Researcher: Which surface does this 63-residue minibinder cover? Its target is the uncharacterized MG353 homolog from Mycoplasma pneumoniae.

Target: MEKTTTSSKPLSRSEINKIIAVATGVKEAKIKEIFKYLNTLLLNELVSRSVCILPENLGKLRITIRNARIQKDMKTGEMKHIPPKPLVRYSPSKTIKETAAKVRWKYAD

Starting binder: HSISDLSPKAQKIVRETLAVAKEMKRKGGSAVDHVFYALIDIALKVPDADMALKVLVDEYLKL

Modeller: A mostly helical surface, with adjoining loops and a little strand, where hydrophobic side chains lie among charged ones. All structures and binding effects here are computed, and would take experiments to confirm.

Researcher: With the starting binder as the reference, what's the verdict on G29W, in a binder loop?

Modeller: Neutral: predicted binding is about the same. Neither the glycine nor the tryptophan version is placed reliably on the target, so contacts offer no explanation. The reference stays.

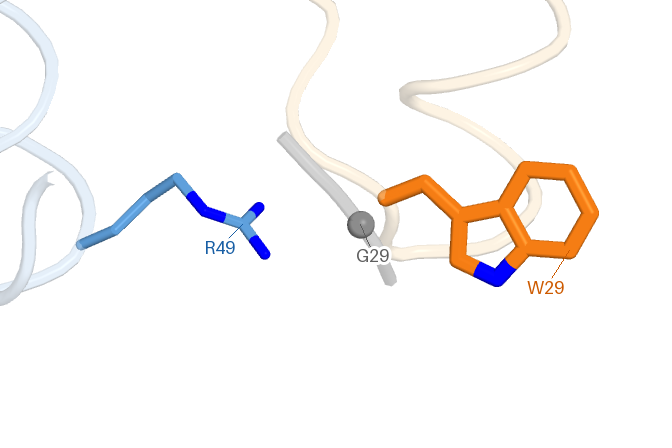
G29W near target Arg49, with the old residue gray, the new one orange and target residues blue. In every panel, a dashed line is a polar contact in that particular model; the description keeps to bonds found in a majority of the models.

Researcher: Should L53Y, in binder helix 3, be considered a gain-of-binding variant?

Modeller: No, it is predicted to lose a little binding. The binder's placement is uncertain with either leucine or the larger tyrosine, leaving the cause open.

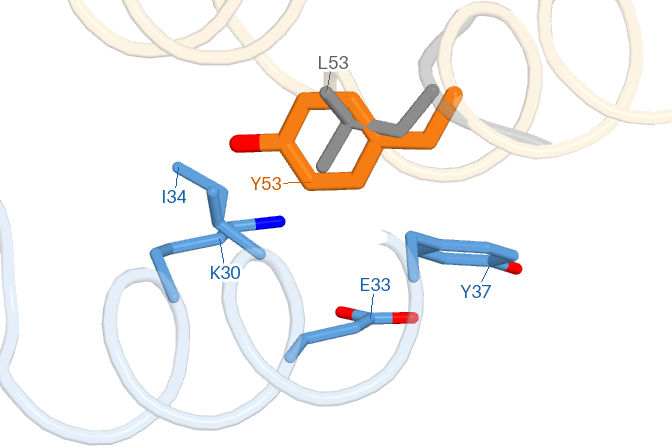
L53Y with target Lys30, Glu33, Ile34 and Tyr37.

Researcher: Relative to the reference, is Y37R, in helix 2, a tighter or a looser binder?

Modeller: Slightly looser, as modelled. An aromatic ring gives way to a flexible, positive side chain, but neither design has a dependable pose to interpret.

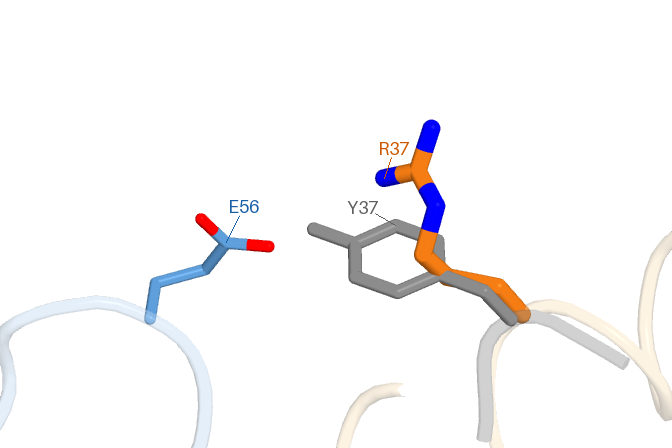
Binder Y37R with target Glu56.

Researcher: Which direction does affinity move with D33F, also in helix 2?

Modeller: Slightly upward in the prediction, and this design becomes the reference. With aspartate the binding geometry is unresolved, whereas binder Phe33 rests against target Ile53 and Pro55. That nonpolar patch probably suits a ring better than a carboxylate, which is costly to remove from water.

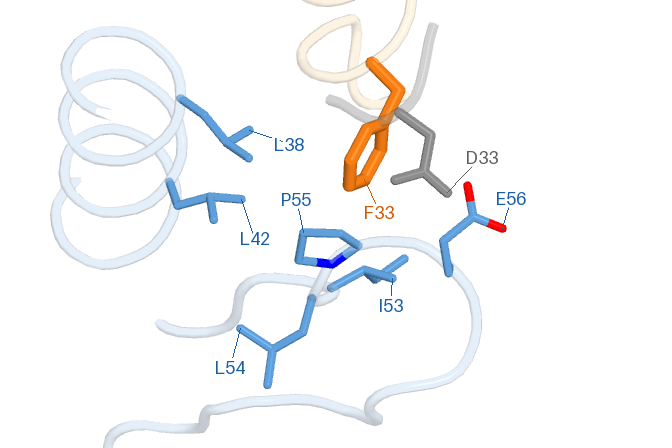
D33F with target Leu38, Ile53, Pro55 and their neighbours.

Researcher: Is L39W, in helix 2, likely to be harmful to binding?

Modeller: Yes, it is predicted to be harmful. Binder Leu39 lies against target Tyr37, and with tryptophan the complex becomes uncertain. The double ring may be too bulky for that space.

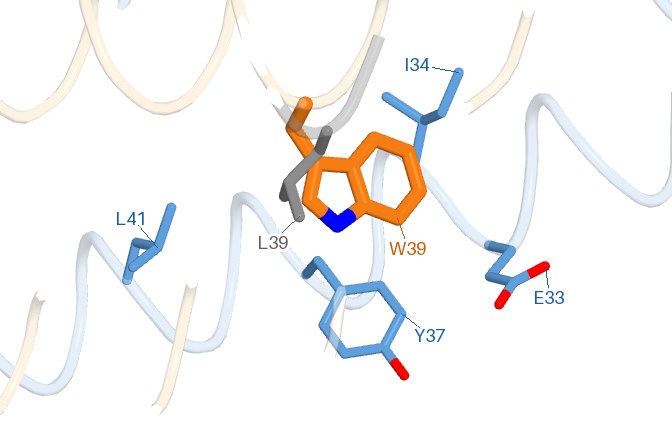
L39W with target Glu33, Ile34, Tyr37 and Leu41.

Researcher: Can you tell me whether the loop substitution G28W improves or worsens binding?

Modeller: It slightly worsens computed binding. The backbone of binder Gly28 hydrogen-bonds to target Arg49, while the tryptophan design has no trustworthy placement. A large hydrophobic group may sit poorly in this loop.

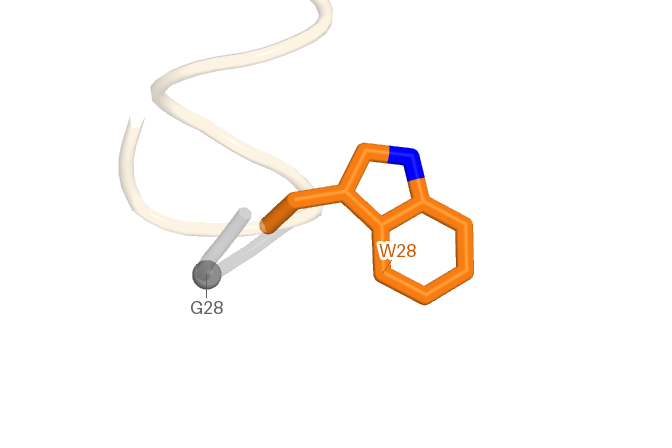
G28W, with no target residue near enough to draw.

Researcher: What's the verdict on G29E+L53M, in the loop and helix 3?

Modeller: Favourable: predicted binding improves slightly, and both substitutions enter the reference. Binder Glu29 only grazes target Arg49, as glycine does. Binder Met53 keeps leucine's contacts with target Glu33 and Tyr37 and also reaches Lys30. Its flexible chain may fit better along that helix, but the two effects cannot be separated.

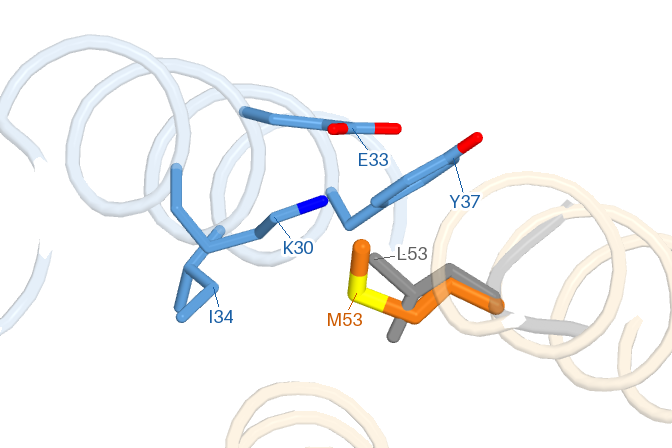
L53M with target Lys30, Glu33, Ile34 and Tyr37.

Researcher: Should L39F be considered a gain-of-binding variant?

Modeller: No, it loses binding in the prediction. Binder Leu39 meets target Tyr37, but the phenylalanine design cannot be positioned with confidence. Both aromatic replacements fare worse, suggesting a space shaped for a smaller aliphatic side chain.

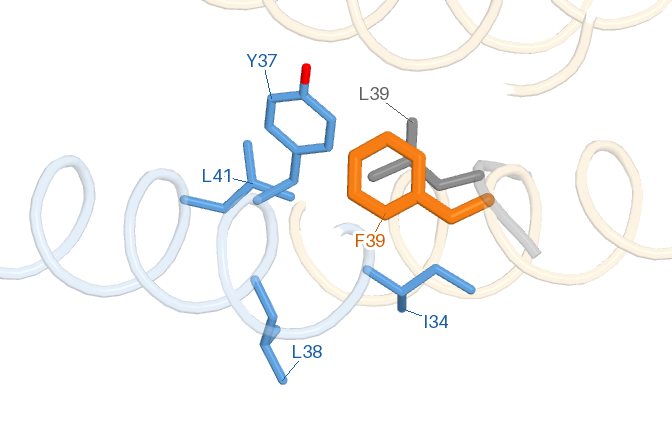
L39F with target Ile34, Tyr37, Leu38 and Leu41.

Researcher: Is the Y37N design tighter or looser than the reference?

Modeller: Neither; modelled affinity roughly matches, so tyrosine stays. Binder Tyr37 only brushes target Glu56, and asparagine makes no lasting contact. There seems to be little interaction to lose.

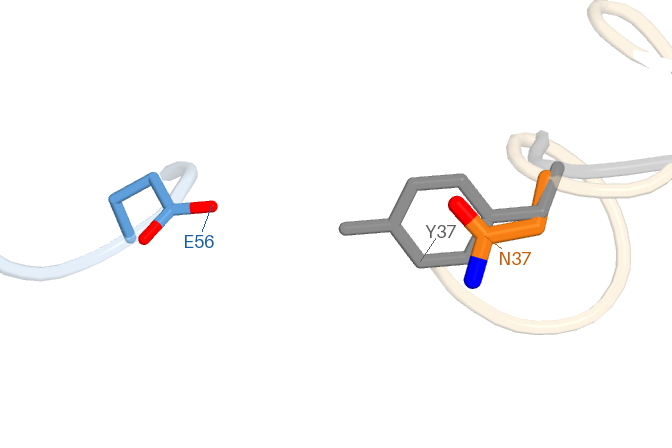
Binder Y37N with target Glu56.

Researcher: Which direction does affinity move with I13L, in helix 1?

Modeller: It is expected to stay about level. Neither isomer engages the target steadily. Binder Val32 loses its contact with target Leu41, at no evident cost, and the reference is unchanged.

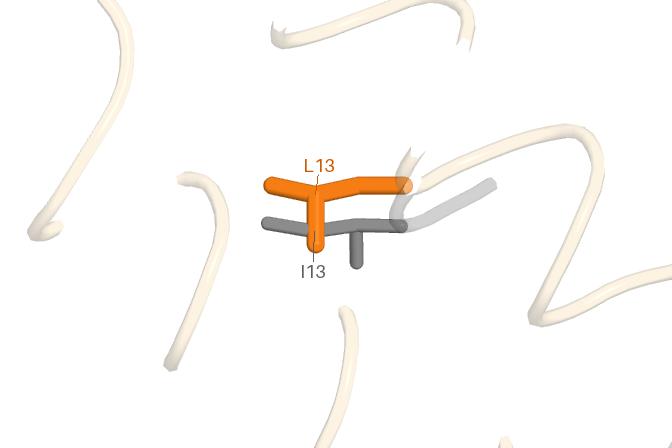
I13L, with no target residue within drawing range.

Researcher: Is I40F, in helix 2, likely to be harmful?

Modeller: No, it is predicted to be highly beneficial, and this design becomes the reference. Binder Ile40 contacts target Ile34, while Phe40 spans both Ile31 and Ile34. Binder Phe36, Leu39 and Ala43 also gain contacts with target Phe35, Ile34 and Val26, respectively. The larger ring probably fills a hydrophobic hollow and helps the surrounding helix settle against the target.

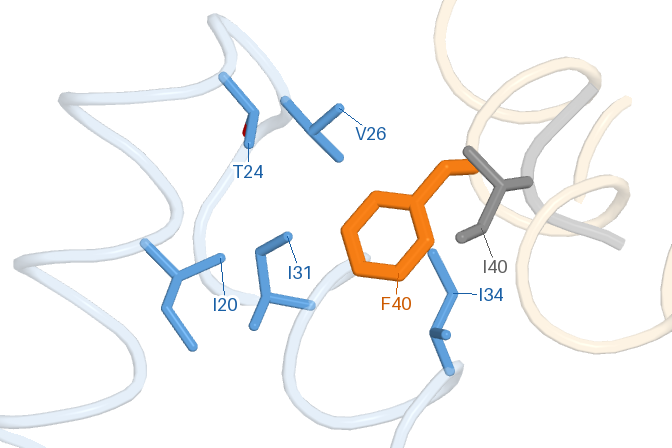
I40F with target Ile20, Thr24, Val26, Ile31 and Ile34.

Researcher: Does F33Y improve or worsen binding?

Modeller: It improves computed binding slightly and is carried forward. Binder Tyr33 keeps phenylalanine's packing against target Leu38, Ile53 and Pro55, loses that with Leu54, and adds a hydrogen bond to the backbone of Ile53. The hydroxyl plausibly supplies a polar anchor while the ring still covers the patch.

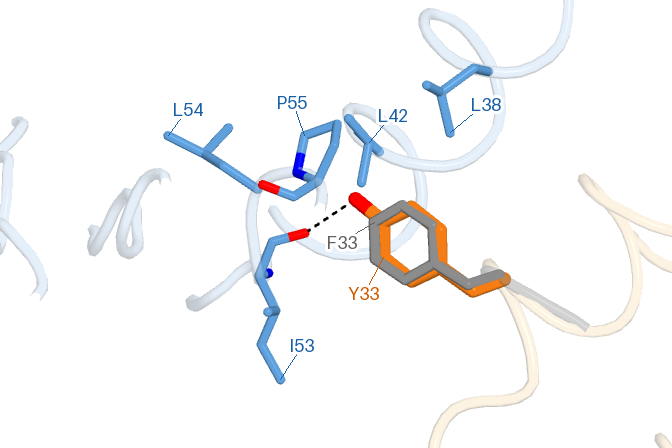
F33Y with target Leu38, Leu42, Ile53, Leu54 and Pro55.

Researcher: What's the verdict on K54W, in helix 3?

Modeller: Neutral, with predicted binding essentially unchanged, so lysine stays. Either side chain only skims target Tyr37, and binder Tyr33 loses contact with target Leu38. Extra hydrophobic area apparently adds little at the interface's edge.

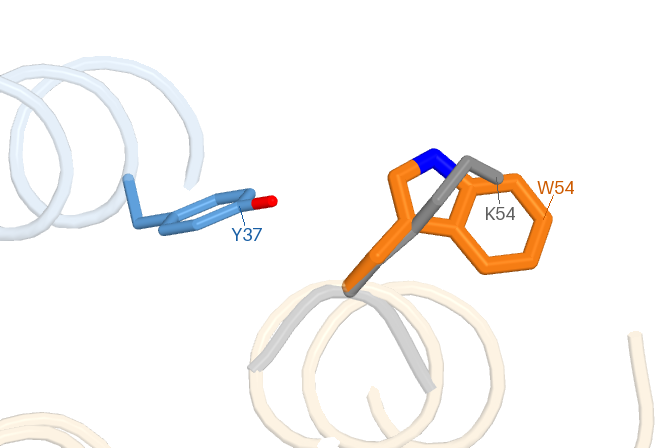
K54W with target Tyr37.

Researcher: Does L61Y, near the end of helix 3, count as a gain-of-binding variant?

Modeller: No, it loses modelled binding. Binder Leu61 lies against target Asn44; tyrosine keeps that contact, adds a hydrogen bond to it and reaches target Leu41. Binder Tyr33 trades target Leu38 for Leu42, however, while binder Val35 and Phe36 lose target Leu41 and Phe35, respectively. The local gains may come at the expense of helix 2's packing.

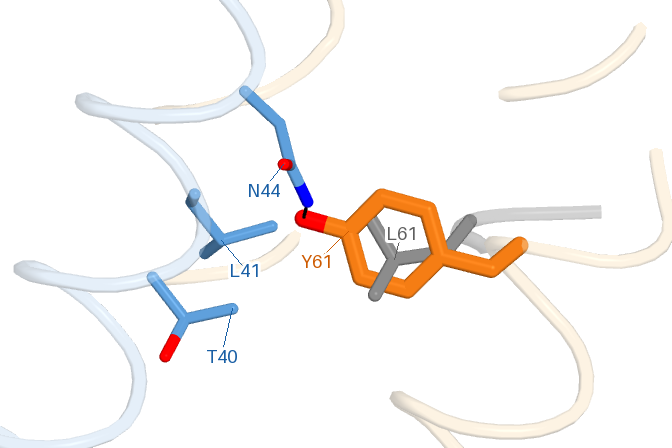
L61Y with target Thr40, Leu41 and Asn44.

Researcher: Is D50Q, in helix 3, tighter or looser than the reference?

Modeller: Slightly looser, by prediction. Binder Asp50 forms a salt bridge with target Lys30, though it sits near the like-charged Glu33. Glutamine loses the bridge and hardly meets Glu33. The backbone of binder Ala43 gains a hydrogen bond to target Lys30, but binder Tyr33 loses packing with target Leu38 and Ile53. The bridge seems worth the nearby repulsion.

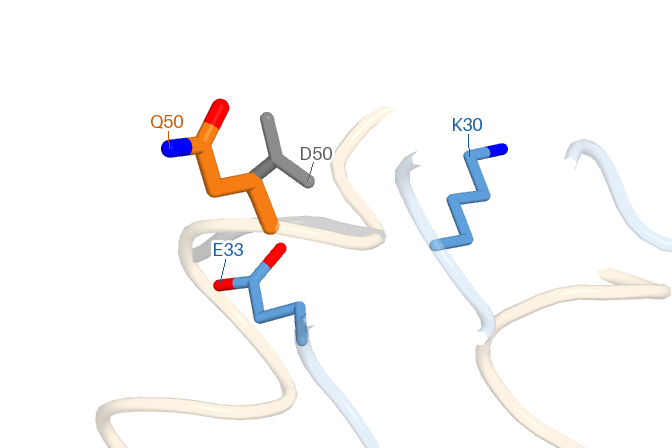
D50Q with target Lys30 and Glu33.

Researcher: Which way does affinity move with V57I, in helix 3?

Modeller: Computed affinity stays about put, and valine remains. Binder Val57 contacts target Tyr37; isoleucine also reaches Leu41, while binder Tyr33 loses target Leu38. Those small changes may cancel.

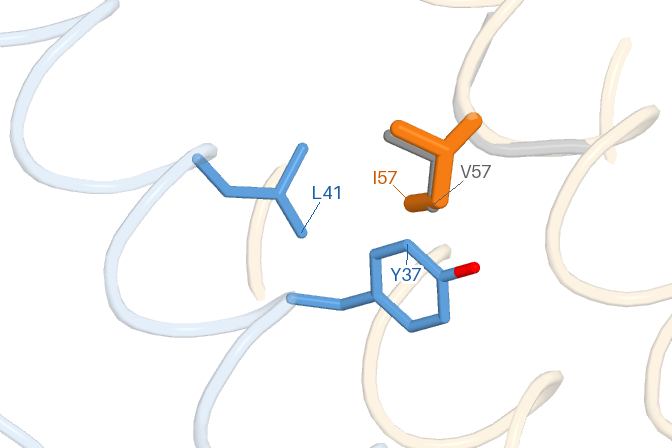
V57I with target Tyr37 and Leu41.

Researcher: Is G28D+K54L likely to be harmful?

Modeller: No, it is predicted to be neutral, and neither substitution is kept. Binder Asp28 makes a salt bridge with target Arg49 in place of glycine's backbone hydrogen bond, and binder Glu29 loses its own backbone bond to that arginine. Binder Leu54, like lysine, scarcely reaches target Tyr37. This could be an even exchange of polar contacts, though neither substitution is seen alone.

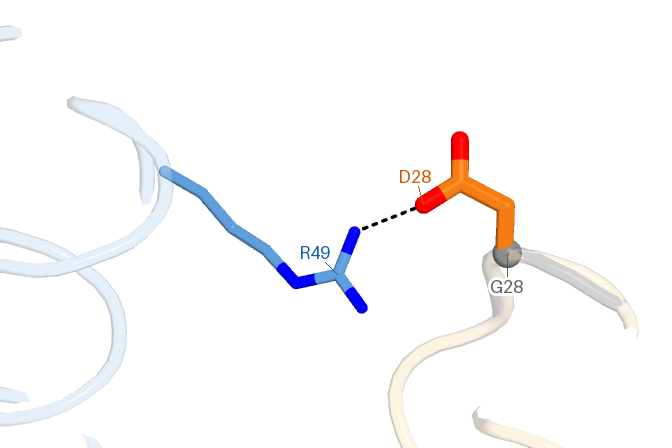
G28D with target Arg49.

Researcher: Can you tell me whether F40Y+Y60D, in helices 2 and 3, improves or worsens binding?

Modeller: Neither; the prediction looks neutral and the reference stands. Binder Tyr40 keeps target Ile34 but exchanges Ile31 for the more polar Thr24. Binder Tyr60 leans on target Leu41, which the short aspartate only grazes. Elsewhere, binder Val32 gains target Leu42, binder Glu29 loses its bond to target Arg49, and binder Tyr33 loses packing with target Leu38 and Ile53. The contacts don't explain why these losses cost so little.

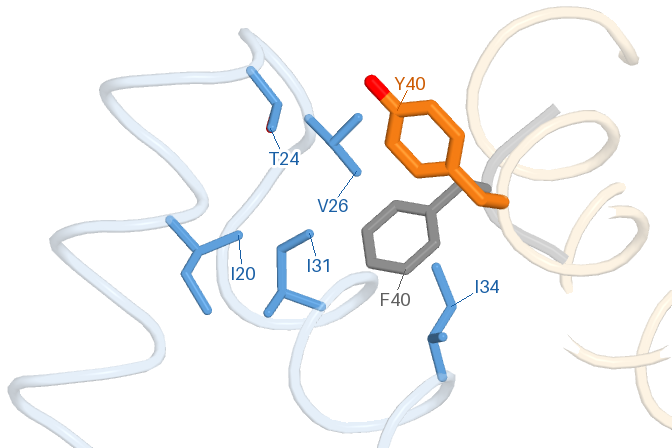
F40Y with target Ile20, Thr24, Val26, Ile31 and Ile34.

Researcher: What's the verdict on V57L?

Modeller: Unfavourable, with far weaker predicted binding. Binder Leu57 keeps valine's contact with target Tyr37 and adds Thr40 and Leu41, while binder Glu29 loses its backbone bond to target Arg49. That hardly accounts for so large a drop. Since isoleucine is the same size and is tolerated, shape may matter: valine and isoleucine branch next to the backbone, leucine farther out.

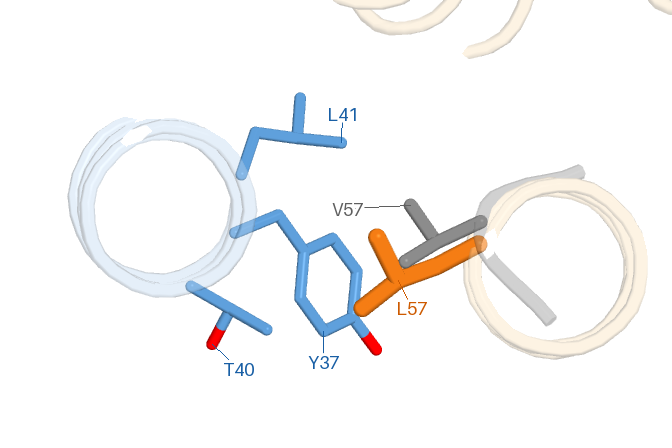
V57L with target Tyr37, Thr40 and Leu41.

Researcher: Which design ranks best overall?

Modeller: The one carrying G29E+D33Y+I40F+L53M. It has a confidently modelled interface and is predicted to bind far better than the start, with I40F the largest step.

Its sequence is: HSISDLSPKAQKIVRETLAVAKEMKRKGESAVYHVFYALFDIALKVPDADMAMKVLVDEYLKL

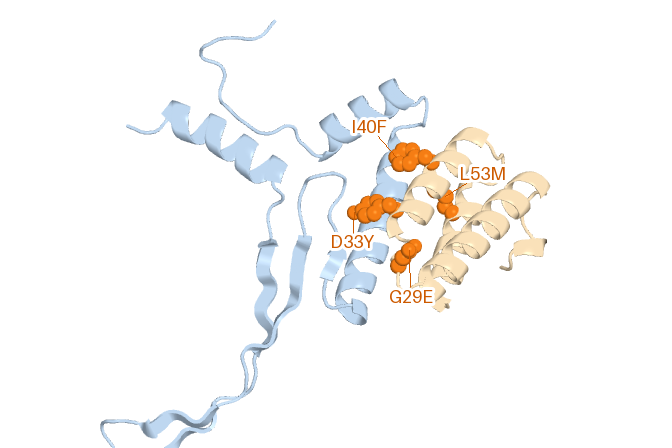
The whole final complex, with the target pale blue, the binder pale orange and side chains that differ from the start as orange spheres.

Researcher: What does this target want from a binder?

Modeller: The predictions favour a hydrophobic face on binder helix 2. Position 40 suits an aromatic ring against target Ile31 and Ile34. Position 33 suits another beside target Ile53 and Pro55, preferably tyrosine, which can also bond to the backbone. Between them, binder Phe36 covers target Ile34, Phe35 and Leu38, and binder Leu39 meets target Ile34 and Tyr37.

On helix 3, they favour valine or isoleucine at 57, which joins binder Met53 against target Tyr37, and leucine over tyrosine at 61. Polar contacts border this core: binder Asp50 pairs with target Lys30, binder Ser30 bonds to target Glu45, and the binder backbone at 28 and 29 bonds to target Arg49.

They disfavour leucine at binder position 57 most strongly, then aromatic rings at 39 and tyrosine at 61, and more mildly tryptophan at 28 or glutamine at 50. Extra contacts at one position do not ensure better predicted binding, so each substitution is best judged across the whole interface.